The target is the small ribosomal subunit protein uS9 from Digenea: MQTVCNQPKEKPKAVQVFGRKKTATAVAHCKLGSGTIRVNGRPLDVLEPRPLLPKLMEPILLLGKHGLSNLDIRVRVSGGGRVAQIYAVRQAIAKSVVAFHQKYVDECSKNMIKEKFVQYDRSLLVADPRRCEPKKFGGSGARARYQKSYR

The starting design is a 78-residue minibinder: SEAELYRELDAVRERLIIAMHRSEIPELRMEYFRAIGELFEAEDSGDLRRIAAAVRRGRVVLRIYSALDARYRAEQHQ

In silico complex, binder last:
Amino acid sequence: MQTVCNQPKEKPKAVQVFGRKKTATAVAHCKLGSGTIRVNGRPLDVLEPRPLLPKLMEPILLLGKHGLSNLDIRVRVSGGGRVAQIYAVRQAIAKSVVAFHQKYVDECSKNMIKEKFVQYDRSLLVADPRRCEPKKFGGSGARARYQKSYR
Amino acid sequence: SEAELYRELDAVRERLIIAMHRSEIPELRMEYFRAIGELFEAEDSGDLRRIAAAVRRGRVVLRIYSALDARYRAEQHQ
Repeated sequence: MQTVCNQPKEKPKAVQVFGRKKTATAVAHCKLGSGTIRVNGRPLDVLEPRPLLPKLMEPILLLGKHGLSNLDIRVRVSGGGRVAQIYAVRQAIAKSVVAFHQKYVDECSKNMIKEKFVQYDRSLLVADPRRCEPKKFGGSGARARYQKSYR
Repeated sequence: SEAELYRELDAVRERLIIAMHRSEIPELRMEYFRAIGELFEAEDSGDLRRIAAAVRRGRVVLRIYSALDARYRAEQHQ
């Protein structure tokens, strides 16, 4: 386990996850850092469309600076339309924080963050079942499993 | 040039993400995903040699595995 001082040559702590919405896919790479979040090389607060910026900020606001101040999250999103991309990015950010805590912090903190996200909006961690359920994103076969698993 | 290398990194990463999304073969999806992670880590290093190497590996992954994905799709849609 690399928890300290091994910064120069190898990344001691990083996770990579992805989020999806329709045909859009976002890959988030989350590592220890100073609390920066970038999407396709740009800061979050300049992303378009503007009316969806509050939606994108939800995982950040739910955790506050405490939950994100030591993480750098970089997201690359491709595919889909502009709205779908925002939702994919939103999901990727939320999943990356949960995954980082699961892998490098503890199960208790991970569960607390996961519950905050699920209580607020289940689509932060799981694709909206009503829109994608018929064609089975996440392999239809996982629907019952991860639907019951997201709580 | 340095700027050209970063543009290549962005382009390869985008193609890998699209390929990962479209692939119907789970093992190949994981390979695309791994290559994307290598590009992120190389970019973080700021080392142009590491970046170039990761870009080259990403291109190889795209060439080899996209051909396999294309053959698989052709067989499913014959």

The site is mainly a face of target strands, with hydrophobic F18 and V27, polar Q16, T25, H29 and S78, and basic K31, R74 and R76. The binder covers it with helix 1, from D10 to H21, and helix 2, from F33 to D44. All structures and outcomes here come from computation, and none from experiment.

## Step 1: F33Y/E43P

Binder F33 packs against target Q16, V17 and F18 and has a backbone hydrogen bond with Q16, while binder E43 forms a salt bridge with target R74. The F33Y/E43P variant is predicted to underperform the working design. It has no reliable pose. Proline removes the charge pair and probably disturbs helix 2, but the tyrosine may also contribute.

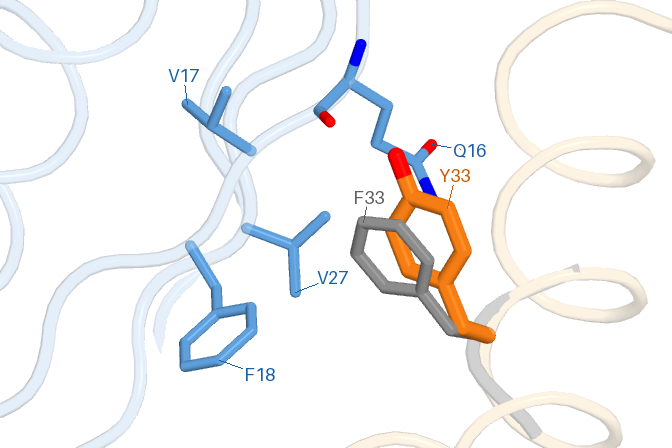
F33Y laid onto the earlier pose near target Q16, V17, F18 and V27, with the old side chain gray, the new one orange and target residues blue. Each close-up shows one of several predicted models, with close polar atoms joined by dashes; the text follows the consensus of the predictions, so the two can differ.

## Step 2: F33Y/R50A

The same replacement over target Q16, V17 and F18 is now paired with one at binder R50, a helix 3 residue with no steady target contact. Predicted binding after F33Y/R50A is weaker. Again the binder cannot be placed with confidence. Suspicion falls on the shared tyrosine, whose hydroxyl may be hard to bury, although R50A could affect the binder's fold.

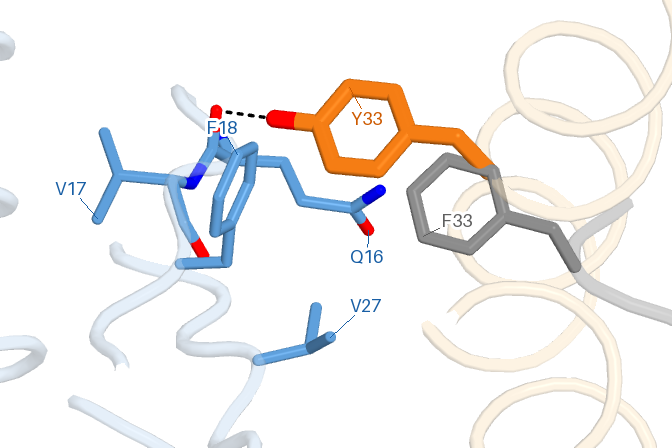
F33Y beside target Q16, V17, F18 and V27.

## Step 3: R13K/F33Q

Binder R13 rests on target R76, bringing like charges together, and F33 covers target Q16 through F18. R13K/F33Q weakens modelled binding. No dependable pose emerges, plausibly because glutamine cannot supply the ring's broad nonpolar surface.

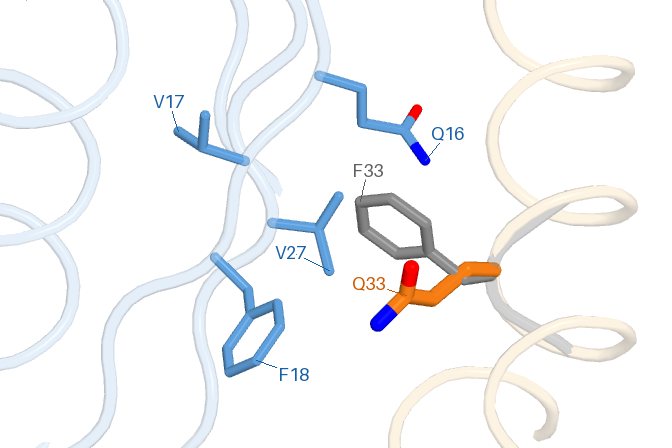
F33Q laid onto the earlier pose, with target Q16, V17, F18 and V27.

## Step 4: Q76H

Binder Q76, in helix 3, makes no lasting contact with the target. The prediction marks Q76H as probably a neutral change. The pose shifts, but histidine finds no steady partner either, as expected for a position outside the interface. The starting sequence remains the working design.

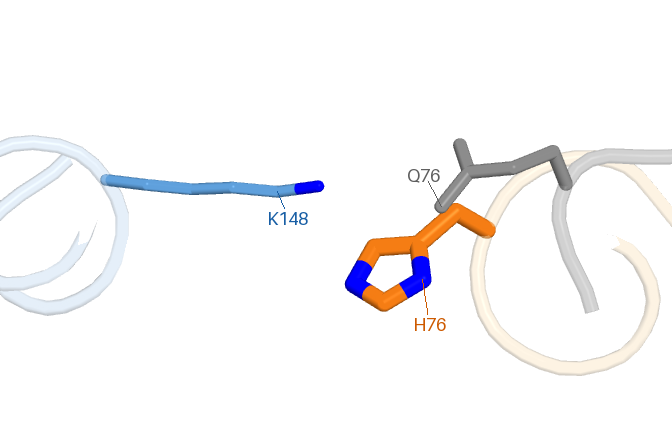
Q76H and target K148, with the old binder laid onto the new pose.

## Step 5: R13E/F40L

Binder R13 lies against target R76. Binder F40 packs on target H29, R74 and R76, with a backbone hydrogen bond to R74. The R13E/F40L variant is predicted to be a worse binder than the working design. Its placement is uncertain. Glutamate should complement R76, so the smaller side chain at 40 is the likelier cause, though the pair does not separate them.

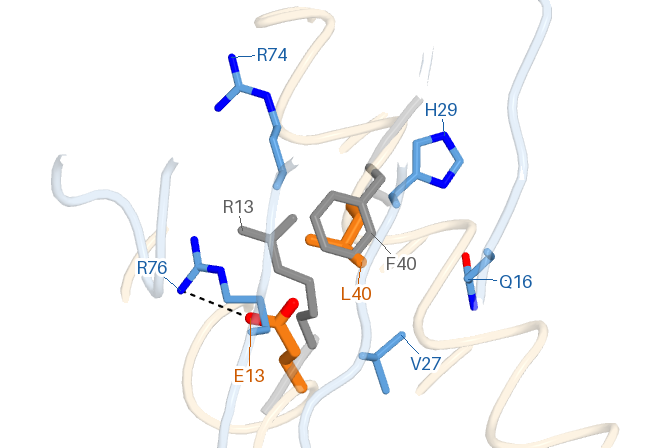
R13E/F40L with target Q16, V27, H29, R74 and R76.

## Step 6: R13K

This time binder R13, with its like-charge contact to target R76, is replaced alone. Modelled engagement of the target intensifies with R13K. Lysine still packs on R76, but the close approach of charges disappears, perhaps because its smaller charged tip can turn away. In the shifted pose, binder D10 also packs on R76, while binder H21 stops packing on target T25 and binder D44 loses its salt bridge to target K31. R13K enters the working design, and the result points to F33Q as the liability in step 3.

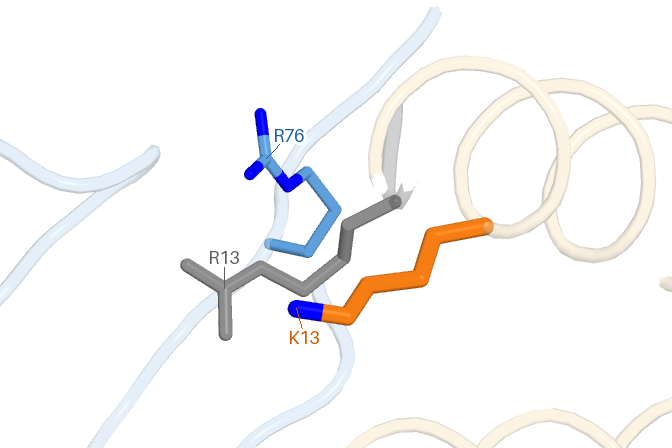
R13K against target R76.

## Step 7: H21N

Binder H21 packs on target T23 and hydrogen-bonds to T25. The H21N variant's predicted binding parallels that of the working design. With a shift in pose, asparagine packs on T25 and hydrogen-bonds to target R20, T25 and the backbone of T23. Extra hydrogen bonds need not pay, since they may merely replace bonds to water. H21 stays for now.

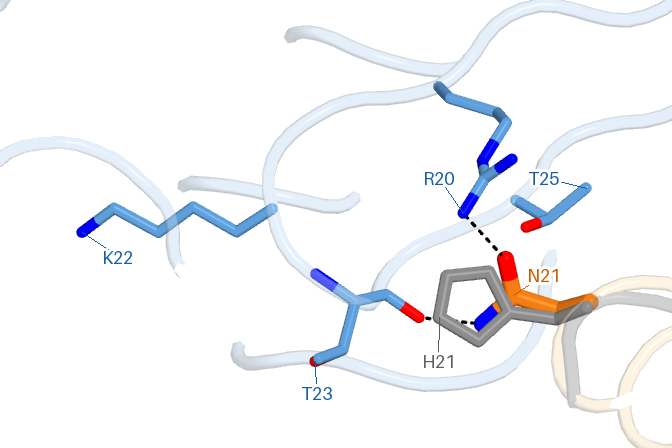
H21N among target R20, K22, T23 and T25.

## Step 8: I17P/D44E

Binder I17 nestles among target T25, V27, R76 and S78, and binder D44 packs on target K31 and pairs with R74. Computed binding after I17P/D44E is far weaker. The model settles on no clear pose. D44E preserves the charge, whereas proline both removes central packing and interrupts helix 1, making it the stronger suspect.

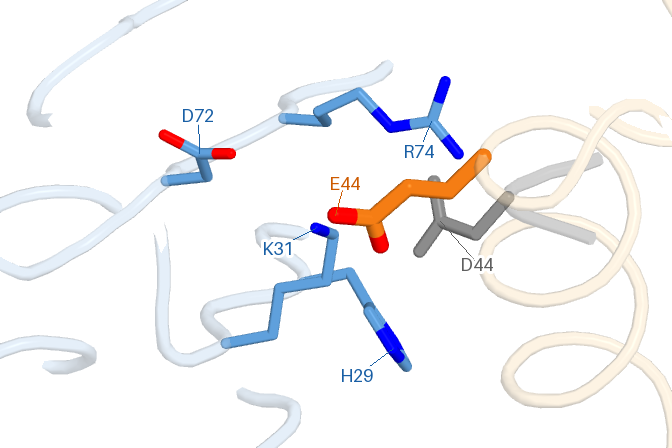
D44E laid onto the earlier pose, with target H29, K31, D72 and R74.

## Step 9: I17Y

Here binder I17 alone is replaced, in its seat among target T25, V27, R76 and S78. I17Y greatly weakens predicted binding. No trustworthy pose remains. The space between helix and sheet appears to suit a compact aliphatic group and is probably too tight for tyrosine.

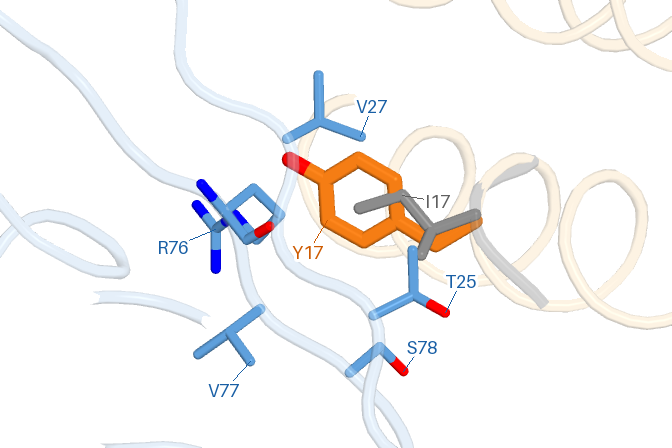
I17Y laid onto the earlier pose, with target T25, V27, R76, V77 and S78.

## Step 10: H21K/E24L

Binder H21 contacts target T23 and T25, while E24, in a binder loop, just brushes target K136. By prediction, H21K/E24L is probably a much worse binder. The complex is left without a convincing pose. Adding a positive charge near target R20 and removing a negative one may both be unwelcome on so basic a protein.

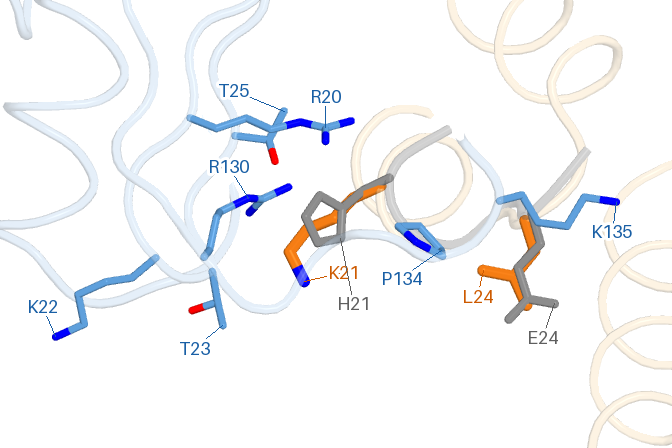
H21K/E24L with target R20, K22, T23, T25, R130, P134 and K135.

## Step 11: K13F/H21N

Binder K13 packs on target R76, and binder H21 packs on target T23 and hydrogen-bonds to T25. The K13F/H21N variant is predicted to be a far better binder than the working design. F13 packs on R76, and N21 keeps the bond to T25. Binder F33 and F40 both gain target V27, and F40 also reaches Q16. Lost are D10's packing on R76, F40's backbone bond to R74 and E43's salt bridge with R74.

An uncharged ring can lie favorably against arginine. Since H21N alone was neutral, this is the likelier source of the gain, although the replacements may cooperate. Both are carried forward.

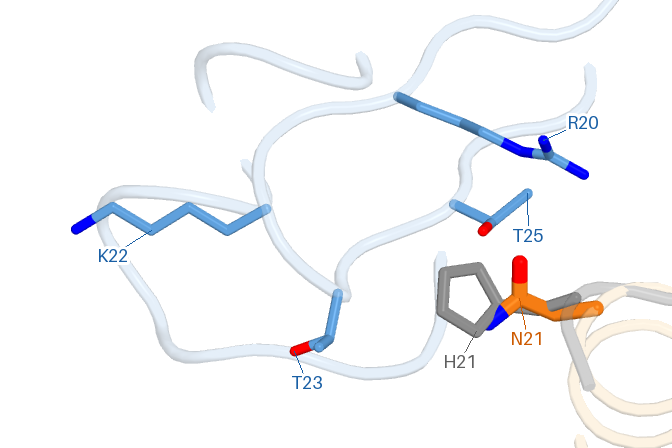
H21N beside target R20, K22, T23 and T25.

## Step 12: F13W/I17V

Binder F13 lies on target R76, one helical turn from I17, which touches target T25, V27, R76 and S78. Computed engagement of the target wanes sharply with F13W/I17V. Tryptophan retains R76, but valine keeps only S78. The pose shifts, so that binder M20 packs on target V27, F40 leaves target Q16, and binder R29 nears the like-charged target R20. Valine may underfill the site, the larger ring may displace the helix, or both.

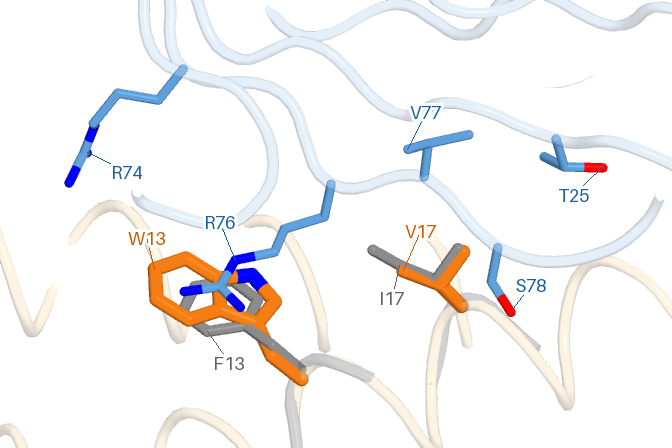
F13W/I17V with target T25, R74, R76, V77 and S78, the old binder laid onto the new pose.

## Step 13: M20F/D44N

In the working design, binder M20 only grazes target T25 and V27, while binder D44 packs on target R74 and forms salt bridges with K31 and R74. The M20F/D44N variant is predicted to outperform the working design. F20 packs on target F18 and T25, and N44 packs on K31 and hydrogen-bonds to R74. Binder E43 now packs on R74 and regains its salt bridge there. The ring plausibly fills loosely occupied space, while E43 may compensate for the lost charge. Neither replacement is tested alone, and both are kept.

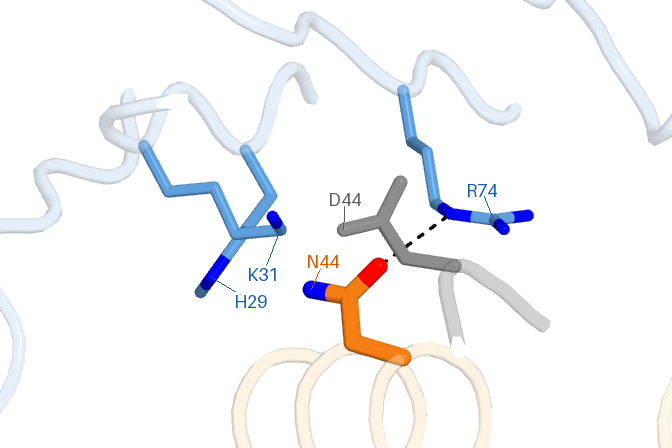
D44N with target H29, K31 and R74.

## Step 14: F13M/F40V

Binder F13 covers target R76, and binder F40 now spans target Q16, V27, H29, R74, V75 and R76. Predicted binding after F13M/F40V is much weaker. The pose becomes unreliable. Both rings flanking R76 are gone, and valine is probably too short to span the strands as F40 does.

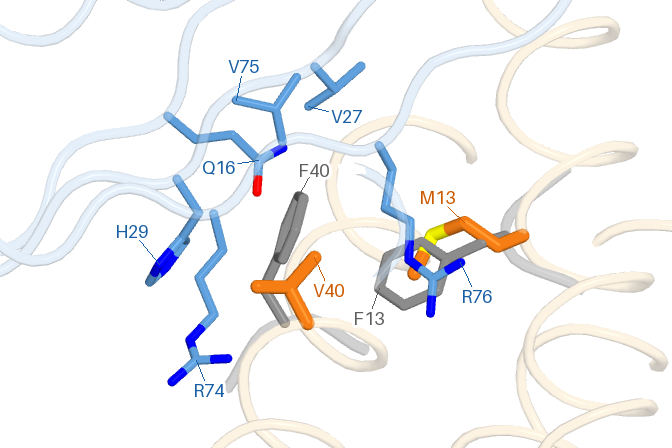
F13M/F40V with target Q16, V27, H29, R74, V75 and R76.

## Step 15: I36H/F40W

Binder I36 packs on target V27, next to the broad patch under F40. I36H/F40W substantially weakens modelled binding. No pose can be assigned with confidence. Histidine puts polar atoms against a hydrophobic residue and tryptophan may overfill the patch, so either could be responsible.

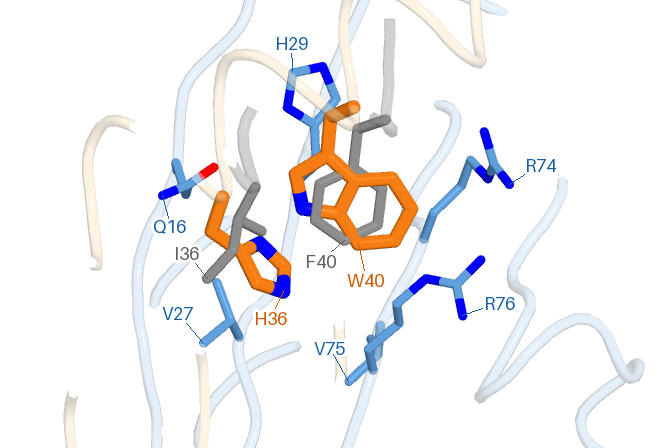
I36H/F40W with target Q16, V27, H29, R74, V75 and R76.

## Step 16: E14D/N44G

Binder E14 makes only glancing contact with target S78, while binder N44 packs on target K31 and hydrogen-bonds to R74. E14D/N44G is probably a neutral change for predicted binding. D14 gains a hydrogen bond to S78, and G44 hardly reaches K31 or R74. Either these edge contacts matter little or the gain and loss cancel. The working design is unchanged.

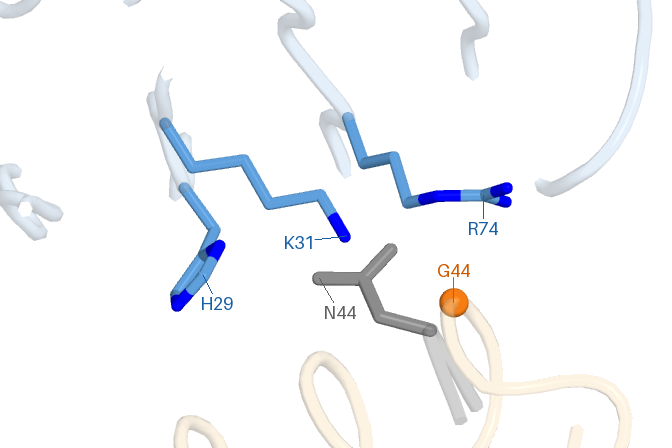
N44G with target H29, K31 and R74.

## Step 17: F13Y/E14L

Binder F13 packs on target R76, and its neighbor E14 skims target S78. The F13Y/E14L variant is predicted to bind less well than the working design. Y13 keeps R76, L14 packs on S78, and binder F40 trades target V75 for A28. These contacts do not explain the decline, which could reflect the added hydroxyl or the lost negative charge.

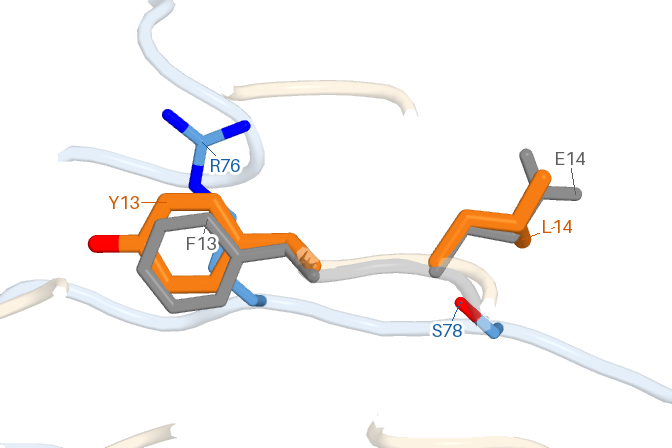
F13Y/E14L with target R76 and S78.

## What the target wants

The best design comes from step 13 and carries R13F/M20F/H21N/D44N relative to the start: SEAELYRELDAVFERLIIAFNRSEIPELRMEYFRAIGELFEAENSGDLRRIAAAVRRGRVVLRIYSALDARYRAEQHQ

It is predicted to bind far better than the starting design, with a confidently modelled interface.

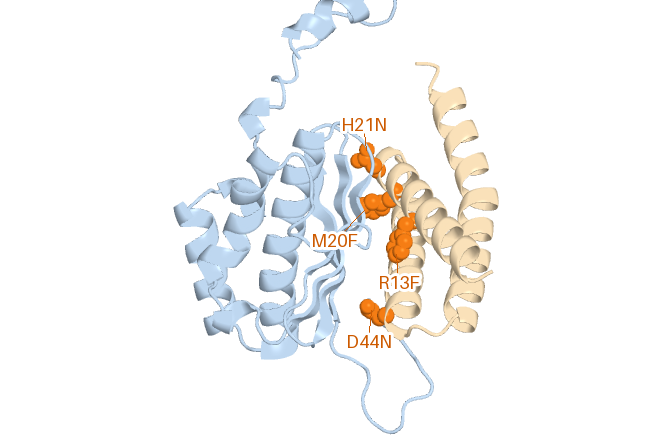
The whole final complex, with the target pale blue, the binder pale orange and side chains that differ from the start as orange spheres.

The predictions favor a closely fitted hydrophobic center. Binder I17 and I36 meet target V27, F33 covers target Q16 through F18, and F40 spans the strands from Q16 to R76. Every variant altering one of these fares worse, though only I17Y is tested alone. Phenylalanine is also the favored choice at binder 13, against target R76, and at 20, against target F18 and T25, each introduced with a second replacement.

Around this center, the predictions favor polar and acidic partners. Binder D10 pairs with target R76, E43 pairs with R74 and R76, and N21 hydrogen-bonds to R20 and T25. Histidine or asparagine can serve at 21, and position 44 appears tolerant. The modelled results argue against proline in the contact helices, arginine facing target R76, added positive charge near target R20, and changes in size or polarity at the central packing positions.